# Fitting a nanobody to a Robiginitalea response regulator

How does a binder cover a greasy patch that has charges all around it? The site on this target, a response regulator from Robiginitalea, is a helix displaying methionine, phenylalanine and valine among glutamate and arginine side chains, with a strand alongside. Shielding nonpolar groups from water is generally favorable, but any charge shielded with them needs a partner.

Target sequence: MISPAKPTQDNPPSPPRSILLVDDDEMSLFVNRVVVRRTFPDATVSQLLSAGDALEQLLDPGKTLPDLLIMDVNMPVMDAWDFMEALSGAERDLSGMKLYFLTAEVQPSDQARIEKYDLQDAMRVKPLSEAMLAEMVH

Starting nanobody (VHH): EVQLVESGGGLVQAGGSLRLSCVASGINENIEYIAWYRQPPGNERDWVATIDPGYDSYADSVKGRFTVSRDNAKNTLYLQMNSLEPEDTATYYCWDLIYDIWGQGTLVTVSS

Residues are numbered sequentially along each chain, without an antibody numbering scheme. Every structure and change in binding described here is computed, and none is measured.

The target's helix supplies Glu26, Met27, Phe30, Val31, Arg33, Val34, Arg37 and Arg38, and its strand supplies Val45, Ser46 and Gln47. Each round edits the current lead, the best design so far, in its binding loops (CDR1 to CDR3). The first lead is the starting nanobody, which has no reliably predicted position on the target.

## Round 1: Y33M, T50K, I51W and Y55Q

Q: Is the variant with Y33M, T50K, I51W and Y55Q predicted to bind more tightly than the starting design?

A: No, predicted binding is weaker. Position 33 lies in CDR1 and the others in CDR2. Neither design can be placed with confidence, so contacts cannot explain the decline. The starting design remains the lead.

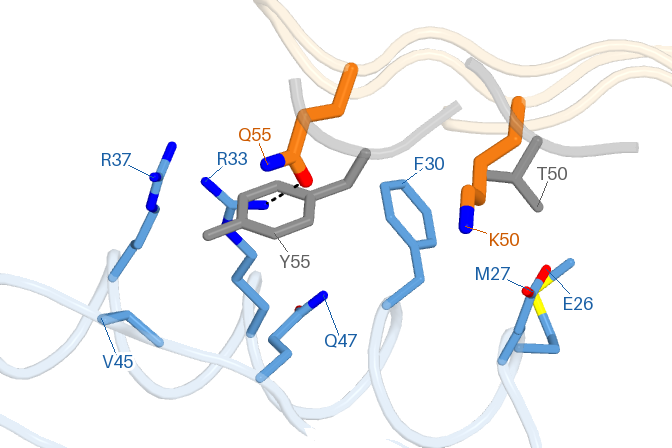
Y55Q and T50K near target Glu26, Phe30, Arg33 and Gln47, with old side chains gray, new ones orange and target residues blue. Here and below, any dashes link polar atoms that lie close in one sampled model; some don't hold up in repeat predictions, and the text doesn't count them.

## Round 2: G54Q

Q: Were the binder to carry G54Q, how would it fare against the current lead?

A: Far better, by prediction. The nanobody now has a defined position, with Gln54 in CDR2 hydrogen bonding to the backbone of target Val45. Glycine has no side chain to reach that strand, so the new amide plausibly anchors the loop, although reduced flexibility may also help. G54Q is carried forward.

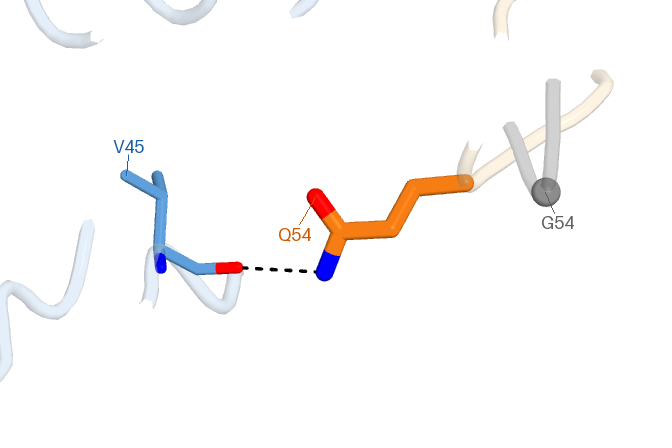
G54Q beside target Val45.

## Round 3: Y33L, Y55F, S57Q and Y58I

Q: So if I introduce Y33L, Y55F, S57Q and Y58I, does predicted binding go down?

A: Yes, it is predicted to drop sharply. In the lead, binder Tyr33 rests on target Phe30 and Val34 and hydrogen bonds to Arg37. Binder Tyr55 lies against target Arg33 and Gln47, bonding to the latter's backbone. Binder Ser57 hydrogen bonds to target Glu26, which binder Tyr58 only grazes.

The variant has no dependable placement. Each replacement removes a hydroxyl, so lost hydrogen bonds may be responsible, but no single edit can be blamed. None is kept.

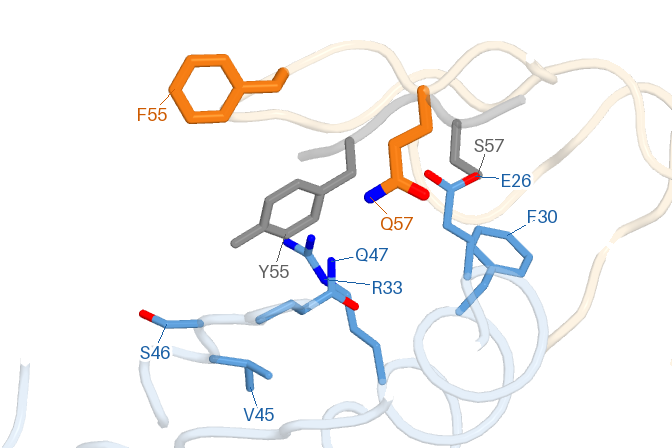
Y55F and S57Q near target Glu26, Arg33 and Gln47.

## Round 4: I98E

Q: Can you tell me whether I98E improves or worsens binding?

A: Neither; it looks neutral in the prediction. Ile98 in CDR3 sits against target Val34, whereas Glu98 only brushes Val34 and Arg38. Meanwhile, target Arg37 gains a salt bridge with binder Glu32 and packing from binder Tyr33, which may offset the lost nonpolar contact. The lead keeps Ile98.

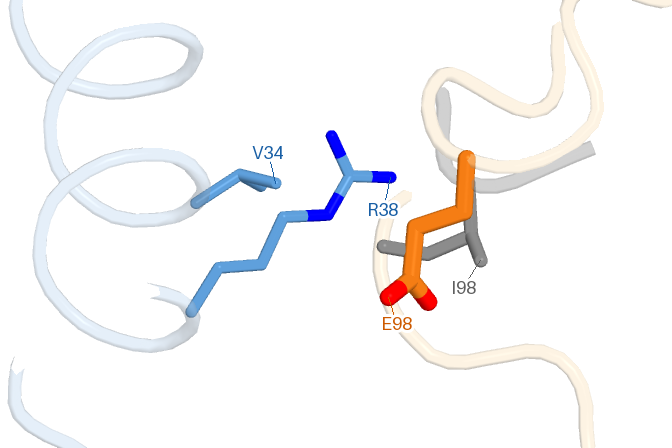
I98E with target Val34 and Arg38.

## Round 5: L97E

Q: Is the L97E variant expected to bind more tightly than the current lead?

A: No, modelled binding is much weaker. Leu97 in CDR3 covers target Phe30, Val31 and Val34, and with glutamate there, no convincing complex emerges. A carboxylate on this patch would probably give up water without finding a partner. Leu97 stays.

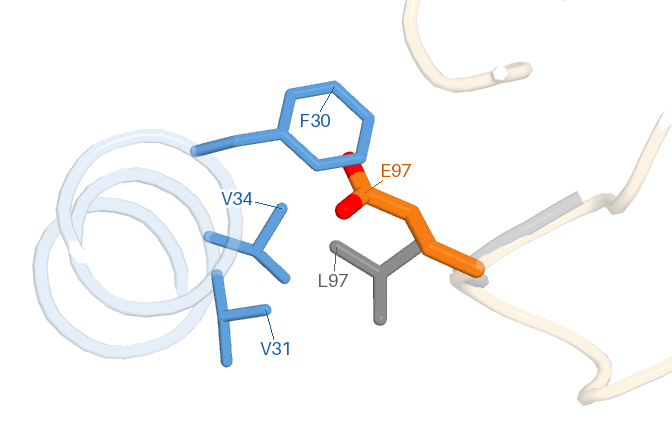
L97E laid onto the earlier design's pose, with target Phe30, Val31 and Val34.

## Round 6: T50Y, D52Y, Y55E and I98W

Q: How would a binder carrying T50Y, D52Y, Y55E and I98W compare with the current lead?

A: It is predicted to fare far worse. In the lead, binder Thr50 and Asp52 meet target Phe30, and Asp52 forms a salt bridge with target Arg33. The variant removes that charge pair, trades the Tyr55 ring for a carboxylate, and adds bulk near target Phe30 and Val34. Its position becomes uncertain, and any of these changes could contribute. The lead stands.

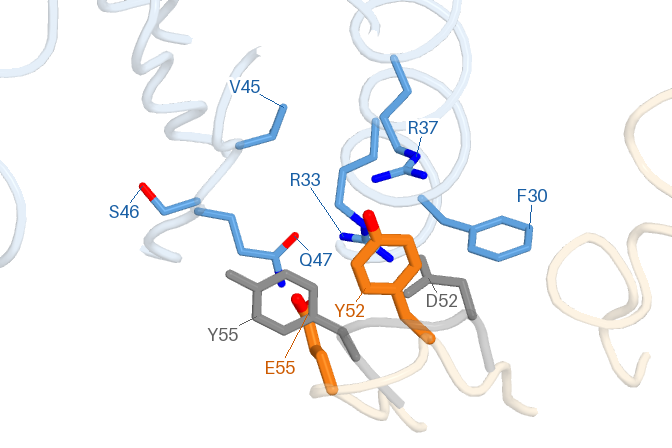
D52Y and Y55E laid onto the earlier design's pose, near target Phe30, Arg33 and Gln47.

## Round 7: Y33N, I34M, D52A and Y58F

Q: If I make Y33N, I34M, D52A and Y58F together, does binding fall?

A: Yes, computed binding falls steeply. The binder loses the Tyr33 ring over target Phe30 and Val34, along with the Asp52 charge facing target Arg33, and no longer settles into a clear position. Those losses seem likelier causes than the changes at binder Ile34 and Tyr58, which scarcely reach the target, but the round cannot separate them. All are discarded.

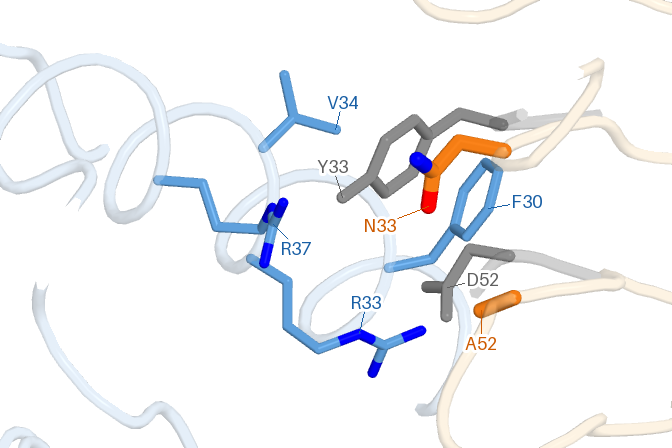
Y33N and D52A laid onto the earlier design's pose, with target Phe30, Arg33, Val34 and Arg37.

## Round 8: N30P, I31V, D56T and I98E

Q: Does combining N30P, I31V, D56T and I98E improve or worsen binding?

A: It improves predicted binding, though the contacts do not show why. Positions 30 and 31 in CDR1 and 56 in CDR2 make no lasting target contact before or after. Glu98 again gives up packing on target Val34, and binder Trp47 loses its packing on target Glu26. Since I98E alone is neutral, the other replacements probably matter, perhaps by shaping the loops. All four join the lead.

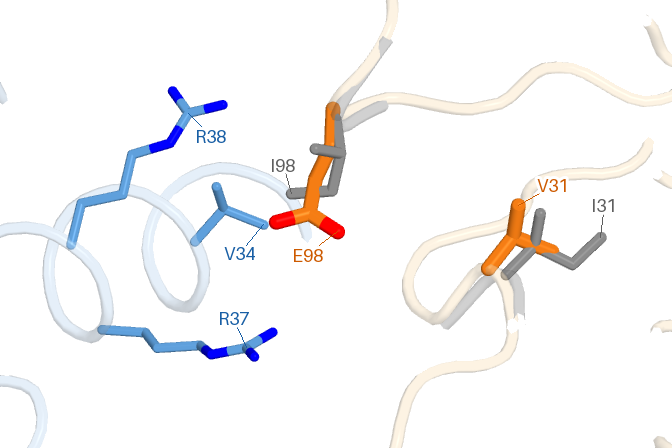
I98E and I31V with target Val34, Arg37 and Arg38.

## Round 9: L97A

Q: Does the L97A variant bind the target more tightly than the current lead?

A: Yes, it is predicted to bind more tightly. Leu97 spans target Phe30, Val31 and Val34, while Ala97 reaches only Phe30. However, binder Ala35 now meets Phe30 as binder Asp52 releases it, and binder Tyr37 and Thr50 meet target Met27. The smaller side chain seems to let the surrounding surface seat more closely, without the charge that glutamate brings. L97A is carried forward.

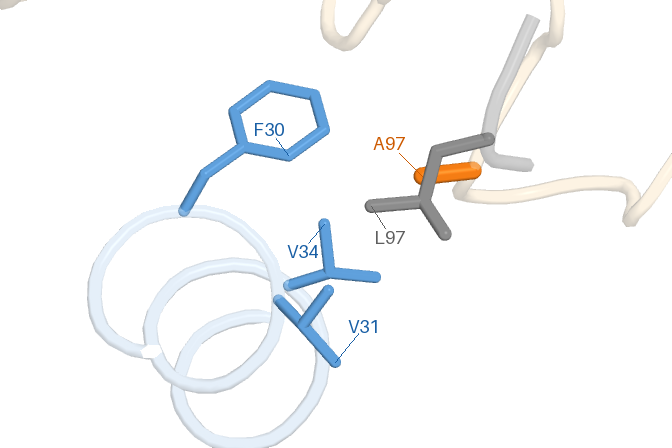
L97A with target Phe30, Val31 and Val34.

## Round 10: A35M

Q: Were the binder to carry A35M, how would it fare?

A: Far worse than the current lead, according to the prediction. The methyl group of Ala35 in CDR1 already rests against target Phe30, so methionine probably has too little room despite being nonpolar. The variant cannot be placed reliably, and Ala35 stays.

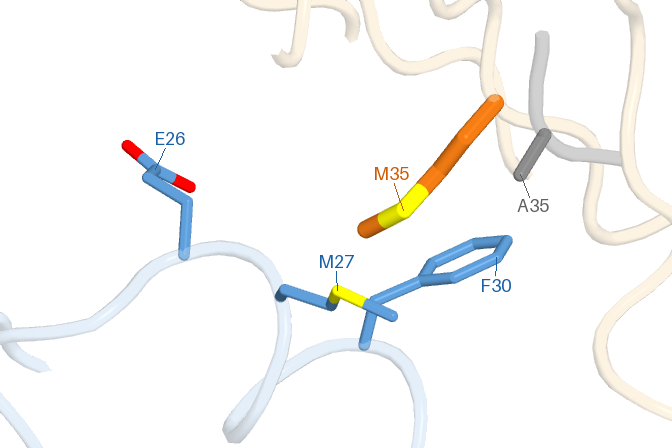
A35M with target Glu26, Met27 and Phe30.

## Round 11: I34V

Q: So if I introduce I34V, does binding go down?

A: No, predicted binding holds steady. At this CDR1 position, isoleucine and valine both only skim target Phe30, so trimming a carbon presumably changes little. The lead keeps Ile34.

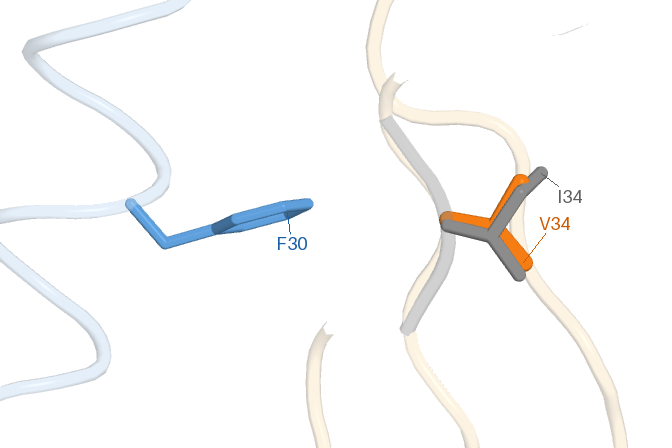
I34V beside target Phe30.

## Round 12: P30N, Q54G, T56D and E98I

Q: Can you tell me whether P30N, Q54G, T56D and E98I together improve or worsen binding?

A: They greatly worsen predicted binding. Positions 30 and 56 have no steady contacts to lose. However, binder Gln54 holds the backbone of target Val45, and in this lead binder Glu98 makes a salt bridge with target Arg37 and a backbone hydrogen bond to Arg38. Restoring the starting residues leaves the complex ill defined. Round 2 makes Q54G the main suspect, though it is not isolated here. The lead is unchanged.

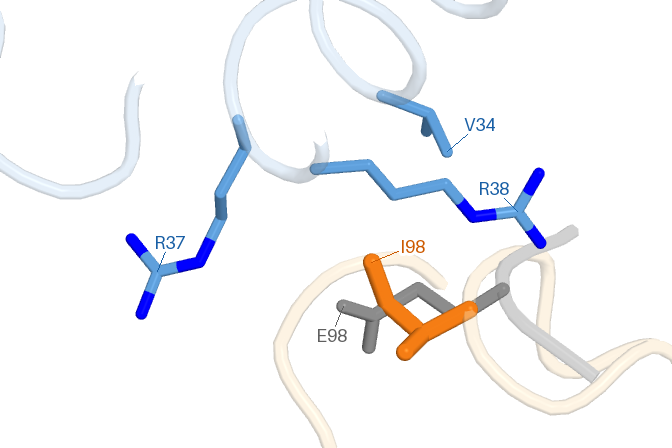
E98I with target Val34, Arg37 and Arg38.

## Round 13: A97Y

Q: Is the A97Y variant predicted to bind more tightly than the current lead?

A: No, computed binding is much weaker. Tyr97 reaches beyond target Phe30 to Val31 and Val34, binder Asp52 regains Phe30, and binder Glu98 adds a salt bridge with target Arg38. Yet binder Ala35 loses target Phe30, and binder Tyr37 and Thr50 lose target Met27. These are the very contacts that L97A brings, suggesting that bulk here props the surfaces apart. Ala97 stays.

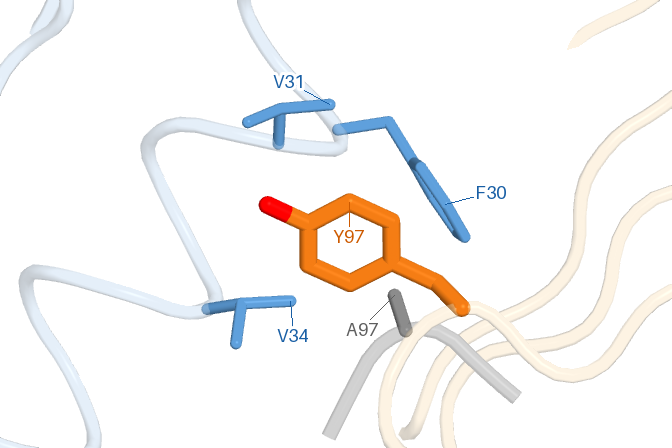
A97Y with target Phe30, Val31 and Val34.

## Round 14: Y33S, Y55L, S57E and Y58R

Q: How would the binder fare with Y33S, Y55L, S57E and Y58R?

A: It is expected to do far worse than the current lead. The binder loses the Tyr33 ring across target Phe30, Val34 and Arg37, and the Tyr55 ring against target Arg33 and Gln47. S57E may also repel target Glu26, which binder Ser57 contacts and Tyr58 grazes. With no trustworthy structure for the variant, these causes cannot be separated. Nothing is kept.

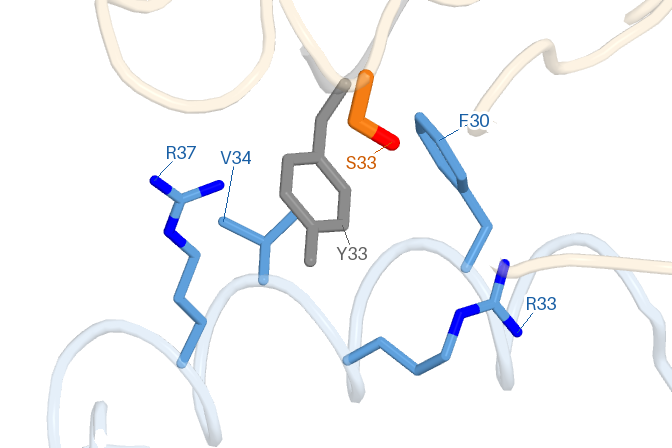
Y33S laid onto the earlier design's pose, with target Phe30, Arg33, Val34 and Arg37.

## Round 15: E98I

Q: If I introduce E98I alone, does binding drop?

A: No, modelled binding stays about level. Ile98 loses the salt bridge with target Arg37 but keeps the backbone hydrogen bond to Arg38. Binder Ala97 gains contact with target Val34, while binder Trp95 loses target Val31. The salt bridge thus appears dispensable, and E98I alone does not explain round 12. The lead keeps Glu98.

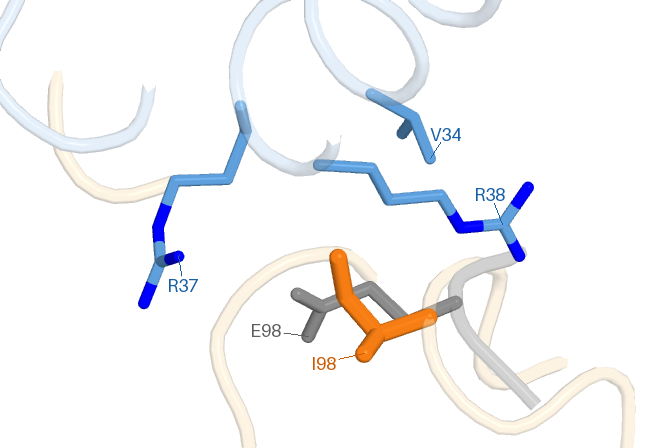
E98I alongside target Val34, Arg37 and Arg38.

## The resulting design

The best design comes from round 9 and carries N30P, I31V, G54Q, D56T, L97A and I98E. It is predicted to bind far better than the start, through a confidently modelled interface.

Final sequence: EVQLVESGGGLVQAGGSLRLSCVASGINEPVEYIAWYRQPPGNERDWVATIDPQYTSYADSVKGRFTVSRDNAKNTLYLQMNSLEPEDTATYYCWDAEYDIWGQGTLVTVSS

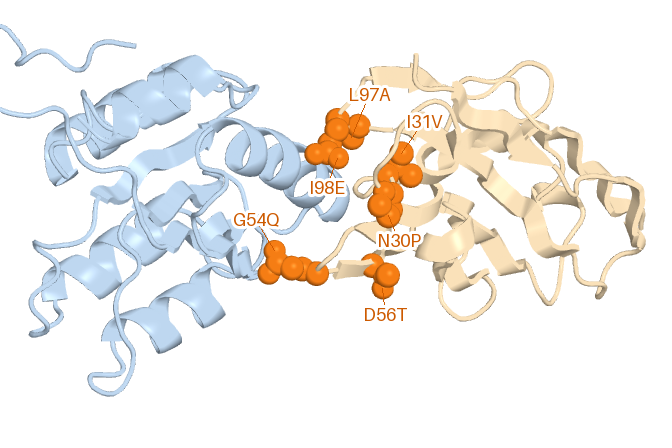
The whole final complex, with the target pale blue, the binder pale orange and side chains that differ from the start as orange spheres.

## What this target wants from a binder

The predictions favor a close, uncharged fit over the helix. Small binder side chains, Ala35 and Ala97, sit against target Phe30 together with Tyr33 and Thr50. Binder Thr50 and Trp95 join the framework residues Tyr37 and Trp47 around target Met27.

At the rim, they favor polar partners: the binder's Gln54 amide for the backbone of target Val45, and its Tyr55 ring along target Arg33 and Gln47. The model also pairs binder Asp52 with target Arg33, Glu32 with Arg37, and Lys63 with Glu26. Of these rim residues, only Gln54 is tested alone. Binder position 98 accepts glutamate or isoleucine, and position 34 isoleucine or valine.

The predictions argue against bulk at binder positions 35 and 97, a negative charge at 97, and glycine at 54. They also disfavor replacing Tyr33, Asp52 or Tyr55, although that evidence comes only from combined replacements.